The target was an S1 RNA-binding domain-containing protein from Spiroplasma, or possibly one domain of it. Its site combined strands and loops bearing aromatic, aliphatic and polar side chains, and the binder was a nanobody.

Target sequence: MEQAQFKIGDIIEATINNIVSFGVFCKCPNHYTGLIHISNISNSFVNNVEDYFSNGETIKVEIISIDNDNKKLSLSTKNFNIIAKNKENKKND

Starting nanobody: QLQLVESGGGLVQAGGSMRLSCAASRNIGSDDVGWHRQAPGKQRELVAKIYGDRTYYADSVKGRFTISRDNTKNTVYLQMNSLKVEDTAVYYCAAFDLRNWEEYWGQGTQVTVSS

This is the structural model for those sequences.
């Protein structure tokens, strides 16, 4: 548990609270809001965010950018080998 | 603040082509920009998006629609080919600003495809 400041590269737990077409918003520790942009979900191309995440799910994420003034964290799951839950990933060329 | 204005909609025969434009009040090259559509009585759906050099298309439009961007004009385009009656909808441009996490929408432009 980090009680001081977040650092880029930290692995934290975040709870998904809103899934949208450009990514997922997460509740993070210390009243921060996190965003995993669709480009940061997987190293494979992500066609649909809803294939990978569900509201209410708690997941491990990496912090890739920090805005302490606005209590915002940019997050990534690229390094966690995330696999689509409901159907195969489809390439979207 | 970001303002988006769609243009280029109208009436077109099935099988025809149409290009929509979304003009922005600032450079949107770093934004996640997309086209959405809403047909009468249906939920709004994502049609295409562009972020950096990546594009995404709904299955219903793959191979027919192309999203592109001209950063010198702060404009995103949707080229729509082989139009079908089911493509009839109000088309909206939307941009998500990754720096302030705000979403901006245009007013919409009507596309009507007649058989």
């Amino acid at each position: 548990m980090e009680q001081a400041q977040f650092k880029i590269g930290d692995i934290i737990e975040a709870t998904i609270n809103n899934i949208v077409s450009f990514g997922v918003f997460c509740k993070c520790p210390n009243h921060y809001t996190g965003l995993i942009h669709i480009s940061n979900i997987s190293n494979s191309f992500v066609n649909n965010v809803e294939d990978y995440f569900s509201n209410g799910e708690t997941i491990k994420v990496e912090i890739i950018s920090i805005d302490n003034d606005n209590k915002k964290l940019s997050l990534s799951t690229k390094n966690f080998n995330i696999i689509a839950k409901n159907k195969e990933n489809k390439k979207n060329d | 603040q970001l303002q988006l204005v769609e243009s280029g909609g109208g009436l077109v025969q099935a099988g025809g082509s149409m290009r929509l434009s979304c003009a922005a009040s600032r450079n949107i090259g770093s934004d996640d920009v997309g086209w959405h559509r809403q047909a009468p009585g249906k939920q709004r759906e994502l049609v295409a998006k562009i972020y950096g050099d990546r594009t995404y298309y709904a299955d219903s439009v793959k191979g027919r629609f192309t999203i592109s961007r001209d950063n010198t004009k702060n404009t995103v385009y949707l080229q729509m080919n082989s139009l079908k009656v089911e493509d009839t909808a109000v088309y909206y441009c939307a941009a998500f600003d990754l720096r302030n996490w705000e979403e901006y929408w245009g007013q919409g432009t009507q596309v009507t495809v007649s058989s």

Every structure and outcome here was computed, and none was measured. Residues are numbered sequentially along each chain, without an antibody scheme. Each variant was made from, and compared with, the best design so far, called the incumbent.

## Variant 1: Y51S/W101S

Serine replaced two binder aromatics: Tyr51 in CDR2, which lay against target His37 and Ser39, and Trp101 in CDR3, which covered target Phe25, Thr33, Gly34, Leu35, Lys72 and Leu73. Predicted affinity fell sharply. No reliable pose emerged, probably because too much packing surface had been removed.

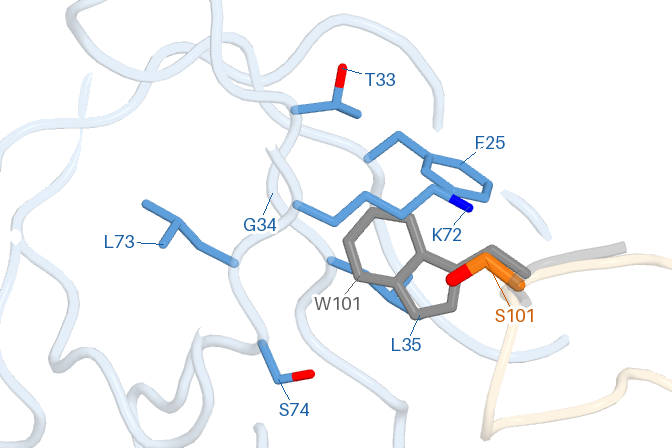
W101S, overlaid on the earlier pose, with the old side chain gray, the new one orange and target residues, including Phe25, Leu35 and Lys72, blue. The close-ups each come from a single predicted structure, whose polar contacts are dashed; the description keeps to bonds found in a majority of the models.

## Variant 2: K49E/Y56F

In CDR2, Lys49 had hydrogen-bonded to the backbone of target Ser21, and Tyr56 had touched target Asn47. The substitutions were predicted to weaken binding greatly. The pose shifted, with Glu49 against target Ser21 and Phe22, and Phe56 still on Asn47. A carboxylate may have been costly to bury beside an aromatic ring, though its effect was not isolated.

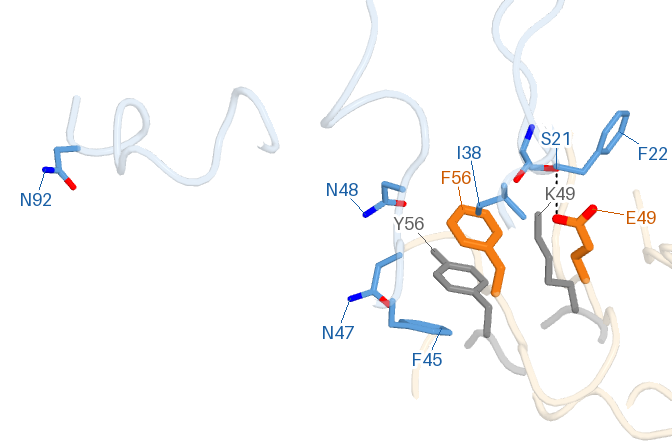
K49E/Y56F near target Ser21, Phe22, Phe45 and Asn47.

## Variant 3: R54Y/Y56F

These CDR2 substitutions replaced Arg54, which rested on target Phe45, and Tyr56, beside target Asn47. Predicted affinity was much lower. The binder could not be placed with confidence, leaving no contacts to explain why.

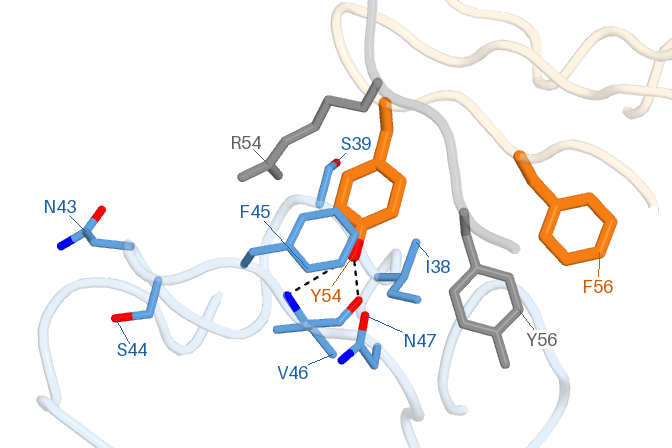
R54Y/Y56F beside target Phe45, Val46 and Asn47.

## Variant 4: L98A/W101M

Two CDR3 side chains shrank: Leu98, which met target His37, and Trp101, which spanned the target strands around Phe25 and Leu35. The pair was predicted to diminish binding severely. No dependable pose was found; alanine and flexible methionine presumably could not supply the same nonpolar surface.

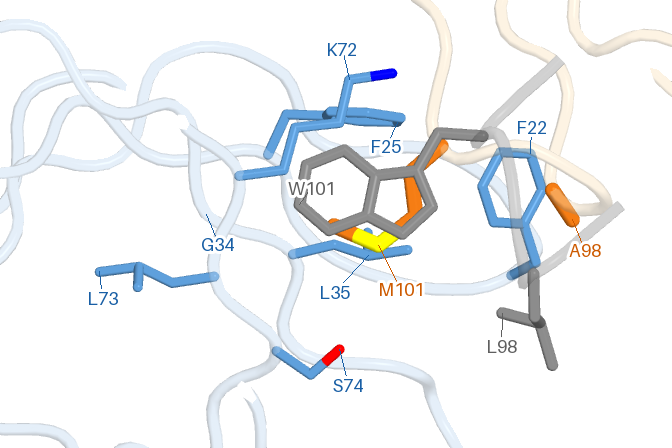
L98A/W101M with target Phe25, Leu35 and Lys72.

## Variant 5: K49L/Y51M

Leucine replaced binder Lys49, the hydrogen-bond donor to target Ser21, and methionine replaced Tyr51 against target His37 and Ser39. Predicted affinity rose, and this variant became the incumbent.

Leu49 lay on target Phe22, while Met51 kept the tyrosine's partners. The pose shifted: binder Ala58 reached target Phe45, Ala94 reached target Phe22, and Gln43 hydrogen-bonded to target Asn48, while Leu98 left target His37. Better nonpolar cover for the two phenylalanines plausibly explained the gain.

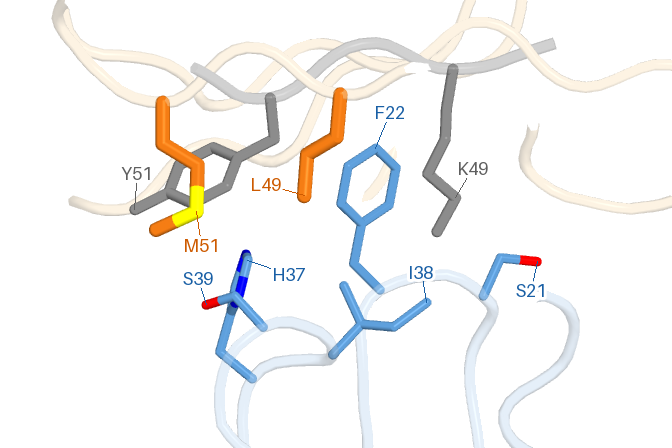
K49L/Y51M near target Phe22, His37 and Ser39.

## Variant 6: Y56P

Binder Tyr56, which now rested on target Phe45, became proline. The substitution was predicted to strengthen binding and was carried forward with K49L/Y51M. Pro56 kept the Phe45 contact, although binder Met51 lost target His37. The compact proline ring may have fitted the phenyl ring well or stiffened CDR2; the contacts alone did not explain the gain.

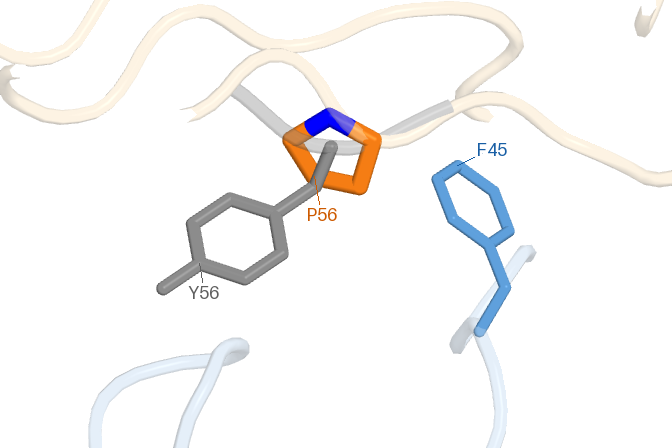
Y56P beside target Phe45.

## Variant 7: N100W

Asn100 in CDR3, which only grazed target Lys72, was enlarged to tryptophan. Predicted affinity was essentially unchanged, and the incumbent stayed. Trp100 was equally marginal, while target His37 gained contact with binder Met51 and lost it with Phe96. The added ring apparently found little to cover.

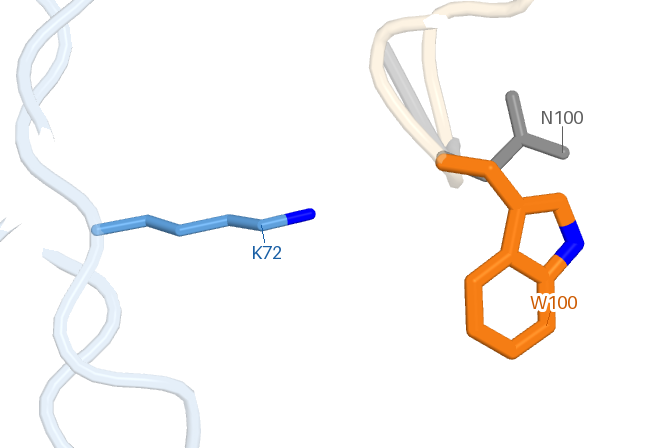
N100W near target Lys72.

## Variant 8: R99F

Phenylalanine replaced neighboring binder Arg99, also in faint contact with target Lys72. Predicted binding remained about the same, so the substitution was not kept. Phe99 made a backbone hydrogen bond to Lys72, while binder Phe96 lost target His37, changes that may have offset each other.

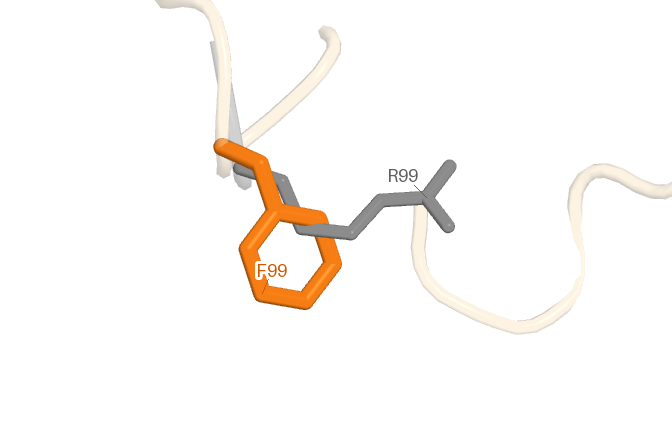
R99F, with no target residue near enough to be drawn.

## Variant 9: E103L

Glu103 in CDR3 had lain along target Val20, Ser21 and Phe22, hydrogen-bonding to the backbone of the latter two. With leucine there, predicted affinity fell steeply. Leu103 still touched Val20 and Phe22, but the hydrogen bonds vanished, and binder Leu46 lost its packing against target Asn47. The target's backbone amides probably needed an acceptor, which a hydrocarbon side chain cannot provide.

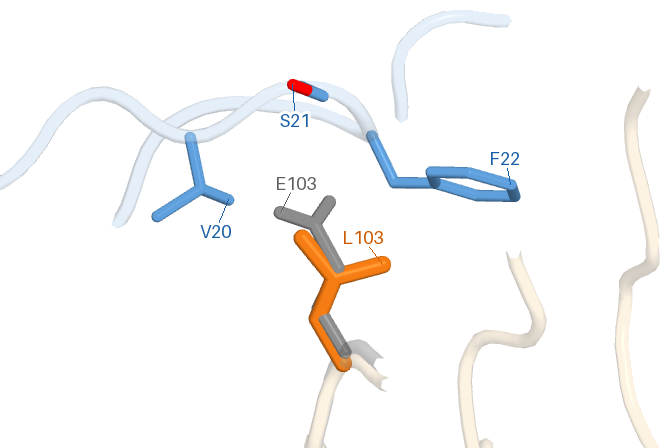
E103L against target Val20, Ser21 and Phe22.

## Variant 10: G34R

The binder's Gly34, in CDR1, had scarcely reached target Phe22. Arginine in its place was predicted to weaken binding greatly. It merely brushed target Phe22, His37 and Ile38. Binder Asp32 moved its packing from Phe22 to His37, and framework Leu46 lost both packing and backbone pairing with target Asn47. The long, charged side chain likely crowded the interface.

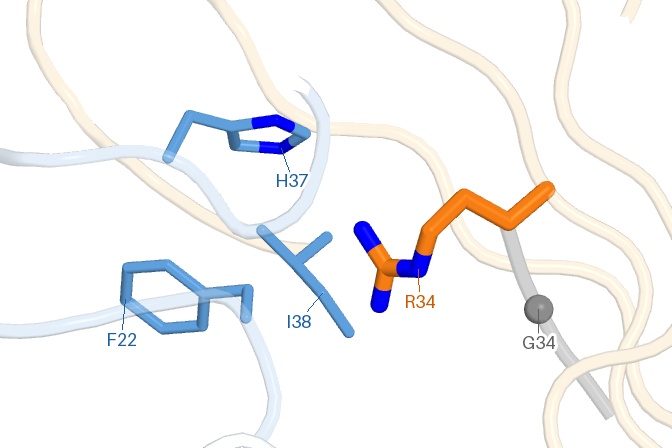
G34R near target Phe22, His37 and Ile38.

## Variant 11: F96I/W101T

Both of these CDR3 aromatics had touched target Phe25 and Leu35, with Phe96 also reaching target Phe22 and His37, and Trp101 target Thr33, Gly34 and Lys72. Predicted affinity was far lower after their replacement. The pose became uncertain, suggesting that smaller, branched side chains could not stand in for the broad rings.

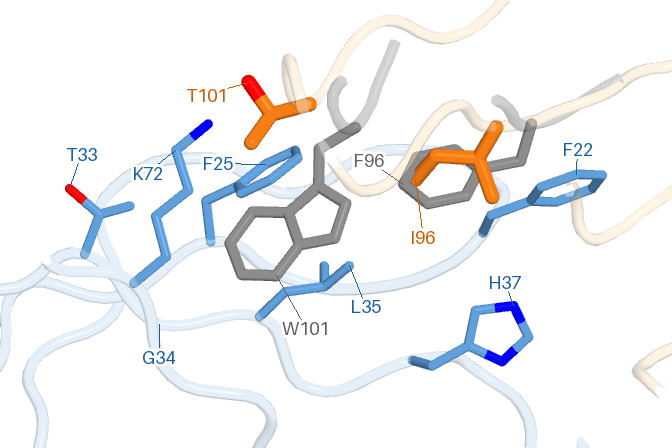
F96I/W101T with target Phe22, Phe25, Leu35 and His37.

## Variant 12: D32S/F96I

Asp32 in CDR1 had touched target Phe22 and hydrogen-bonded to His37, both also partners of binder Phe96. Replacing the two was predicted to diminish binding sharply. Ser32 kept the hydrogen bond, but Ile96 missed target Phe25 and Leu35. Binder Leu49, Met51 and Glu103 lost packing contacts too. New links from binder Leu46 to target Ile38 and from Glu103 to target Ser21 apparently could not repay the thinner hydrophobic cover.

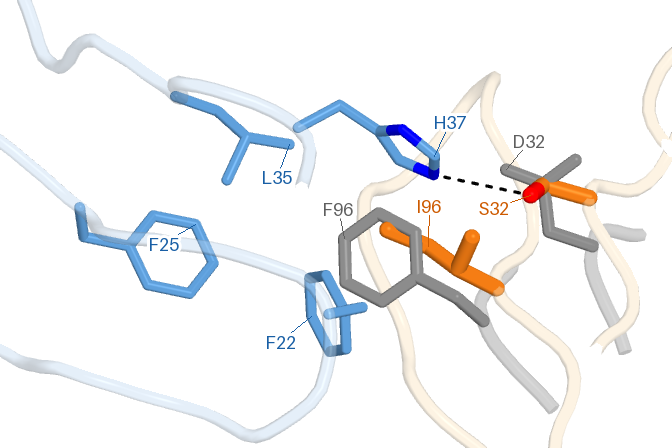
D32S/F96I near target Phe22, Phe25, Leu35 and His37.

## Variant 13: M51P/N100I

Binder Met51 had rested on target Ser39, while Asn100 hardly met target Lys72. Predicted affinity fell with this pair. Ile100 stayed peripheral, Pro51 made no lasting contact, and binder Pro56 left target Phe45. Proline at position 51 may have distorted CDR2.

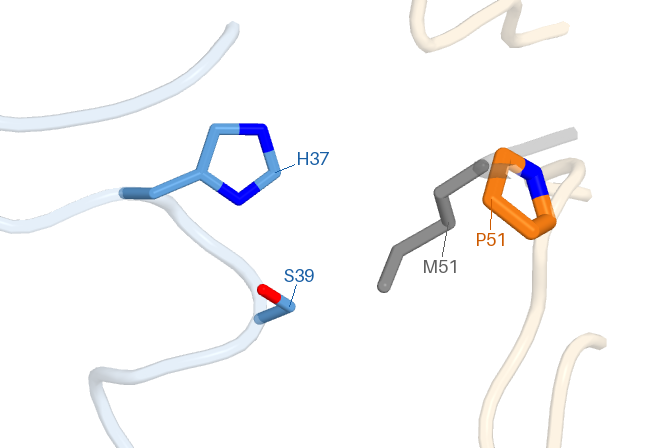
M51P beside target His37 and Ser39.

## Variant 14: M51L/F96M

These substitutions replaced binder Met51, on target Ser39, and Phe96, which bridged target Phe22, Phe25, Leu35 and His37. They were predicted to weaken binding severely. Leu51 touched His37 instead of Ser39, and Met96 retained only Phe22. Loss of the bridging ring was a likely cause, though not a separately tested one.

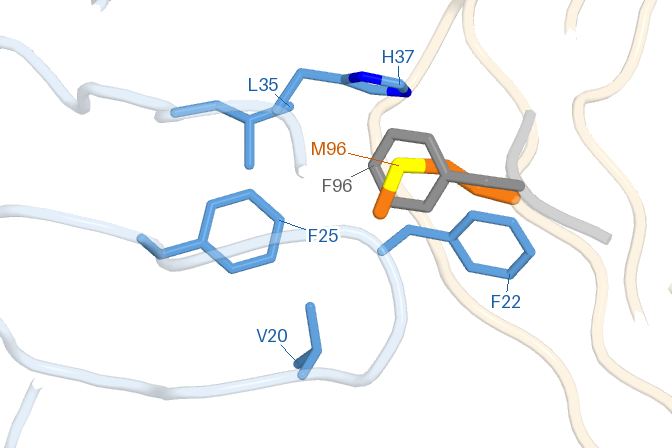
F96M with target Phe22, Phe25, Leu35 and His37.

## Variant 15: M51R/W101E

Charged residues replaced binder Met51, beside target Ser39, and Trp101, across the target strands. Predicted affinity was much lower. Arg51 hydrogen-bonded to target His37 and Ser39, and Glu101 formed a salt bridge with target Lys72 and kept Phe25, but lost Thr33, Gly34 and Leu35. The polar bonds probably could not offset desolvation and lost packing.

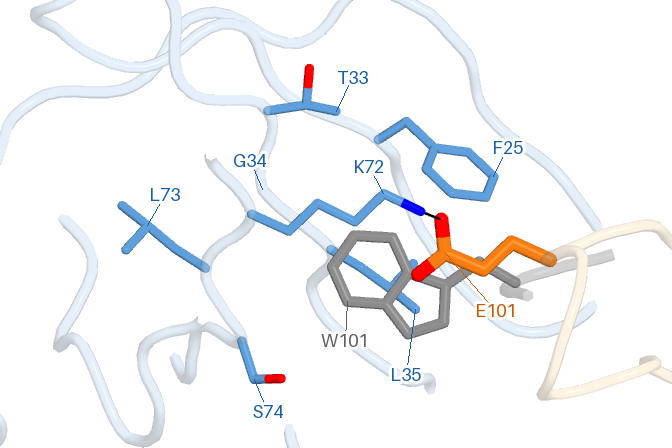
W101E near target Phe25, Leu35 and Lys72.

## Variant 16: L49K

Binder Leu49, lying on target Phe22, reverted to lysine. Predicted affinity fell markedly. Lys49 regained its hydrogen bond to the target Ser21 backbone and still touched Phe22, but binder Leu46 lost its backbone pairing with target Asn47. This single reversion isolated the value of leucine, and suggested that charge was poorly tolerated at this position.

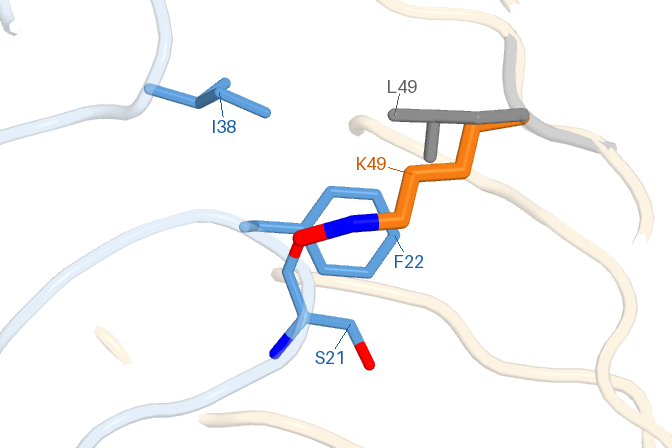
L49K, with the old binder overlaid on the new pose, near target Ser21, Phe22 and Ile38.

## What the predictions favored

The best design was variant 6, carrying K49L/Y51M/Y56P, which together were predicted to boost binding greatly over the start.

Final nanobody: QLQLVESGGGLVQAGGSMRLSCAASRNIGSDDVGWHRQAPGKQRELVALIMGDRTPYADSVKGRFTISRDNTKNTVYLQMNSLKVEDTAVYYCAAFDLRNWEEYWGQGTQVTVSS

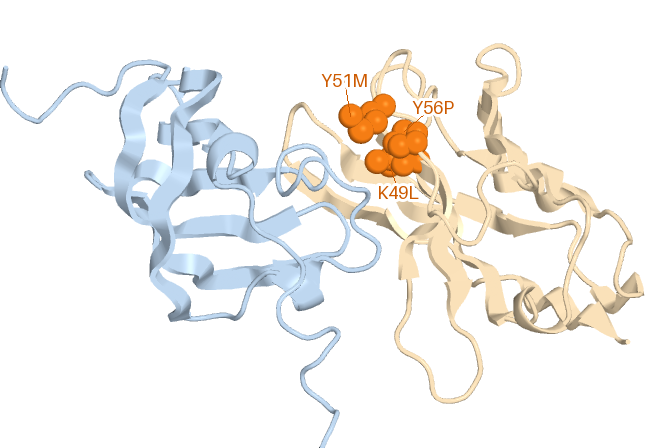
The final complex, with the target pale blue, the binder pale orange and the K49L/Y51M/Y56P side chains as orange spheres.

The predictions favored nonpolar cover for the target's phenylalanines: binder Leu49 on Phe22, and compact Pro56, alongside Ala58, on Phe45. They also favored the broad rings of binder Phe96 and Trp101 over target Phe25 and Leu35, although these, like Met51 beside target Ser39, were changed only in paired substitutions.

The favored polar contacts included an acceptor at binder position 103 for the backbone of target Ser21 and Phe22. The best model also held binder Asp32 on target His37 and paired the backbones of framework Leu46 and target Asn47. Aromatics at binder positions 99 and 100 offered no predicted gain. The predictions argued against charge at binder position 49, arginine at 34 and probably proline at 51, and against trading broad aromatic packing for new polar bonds.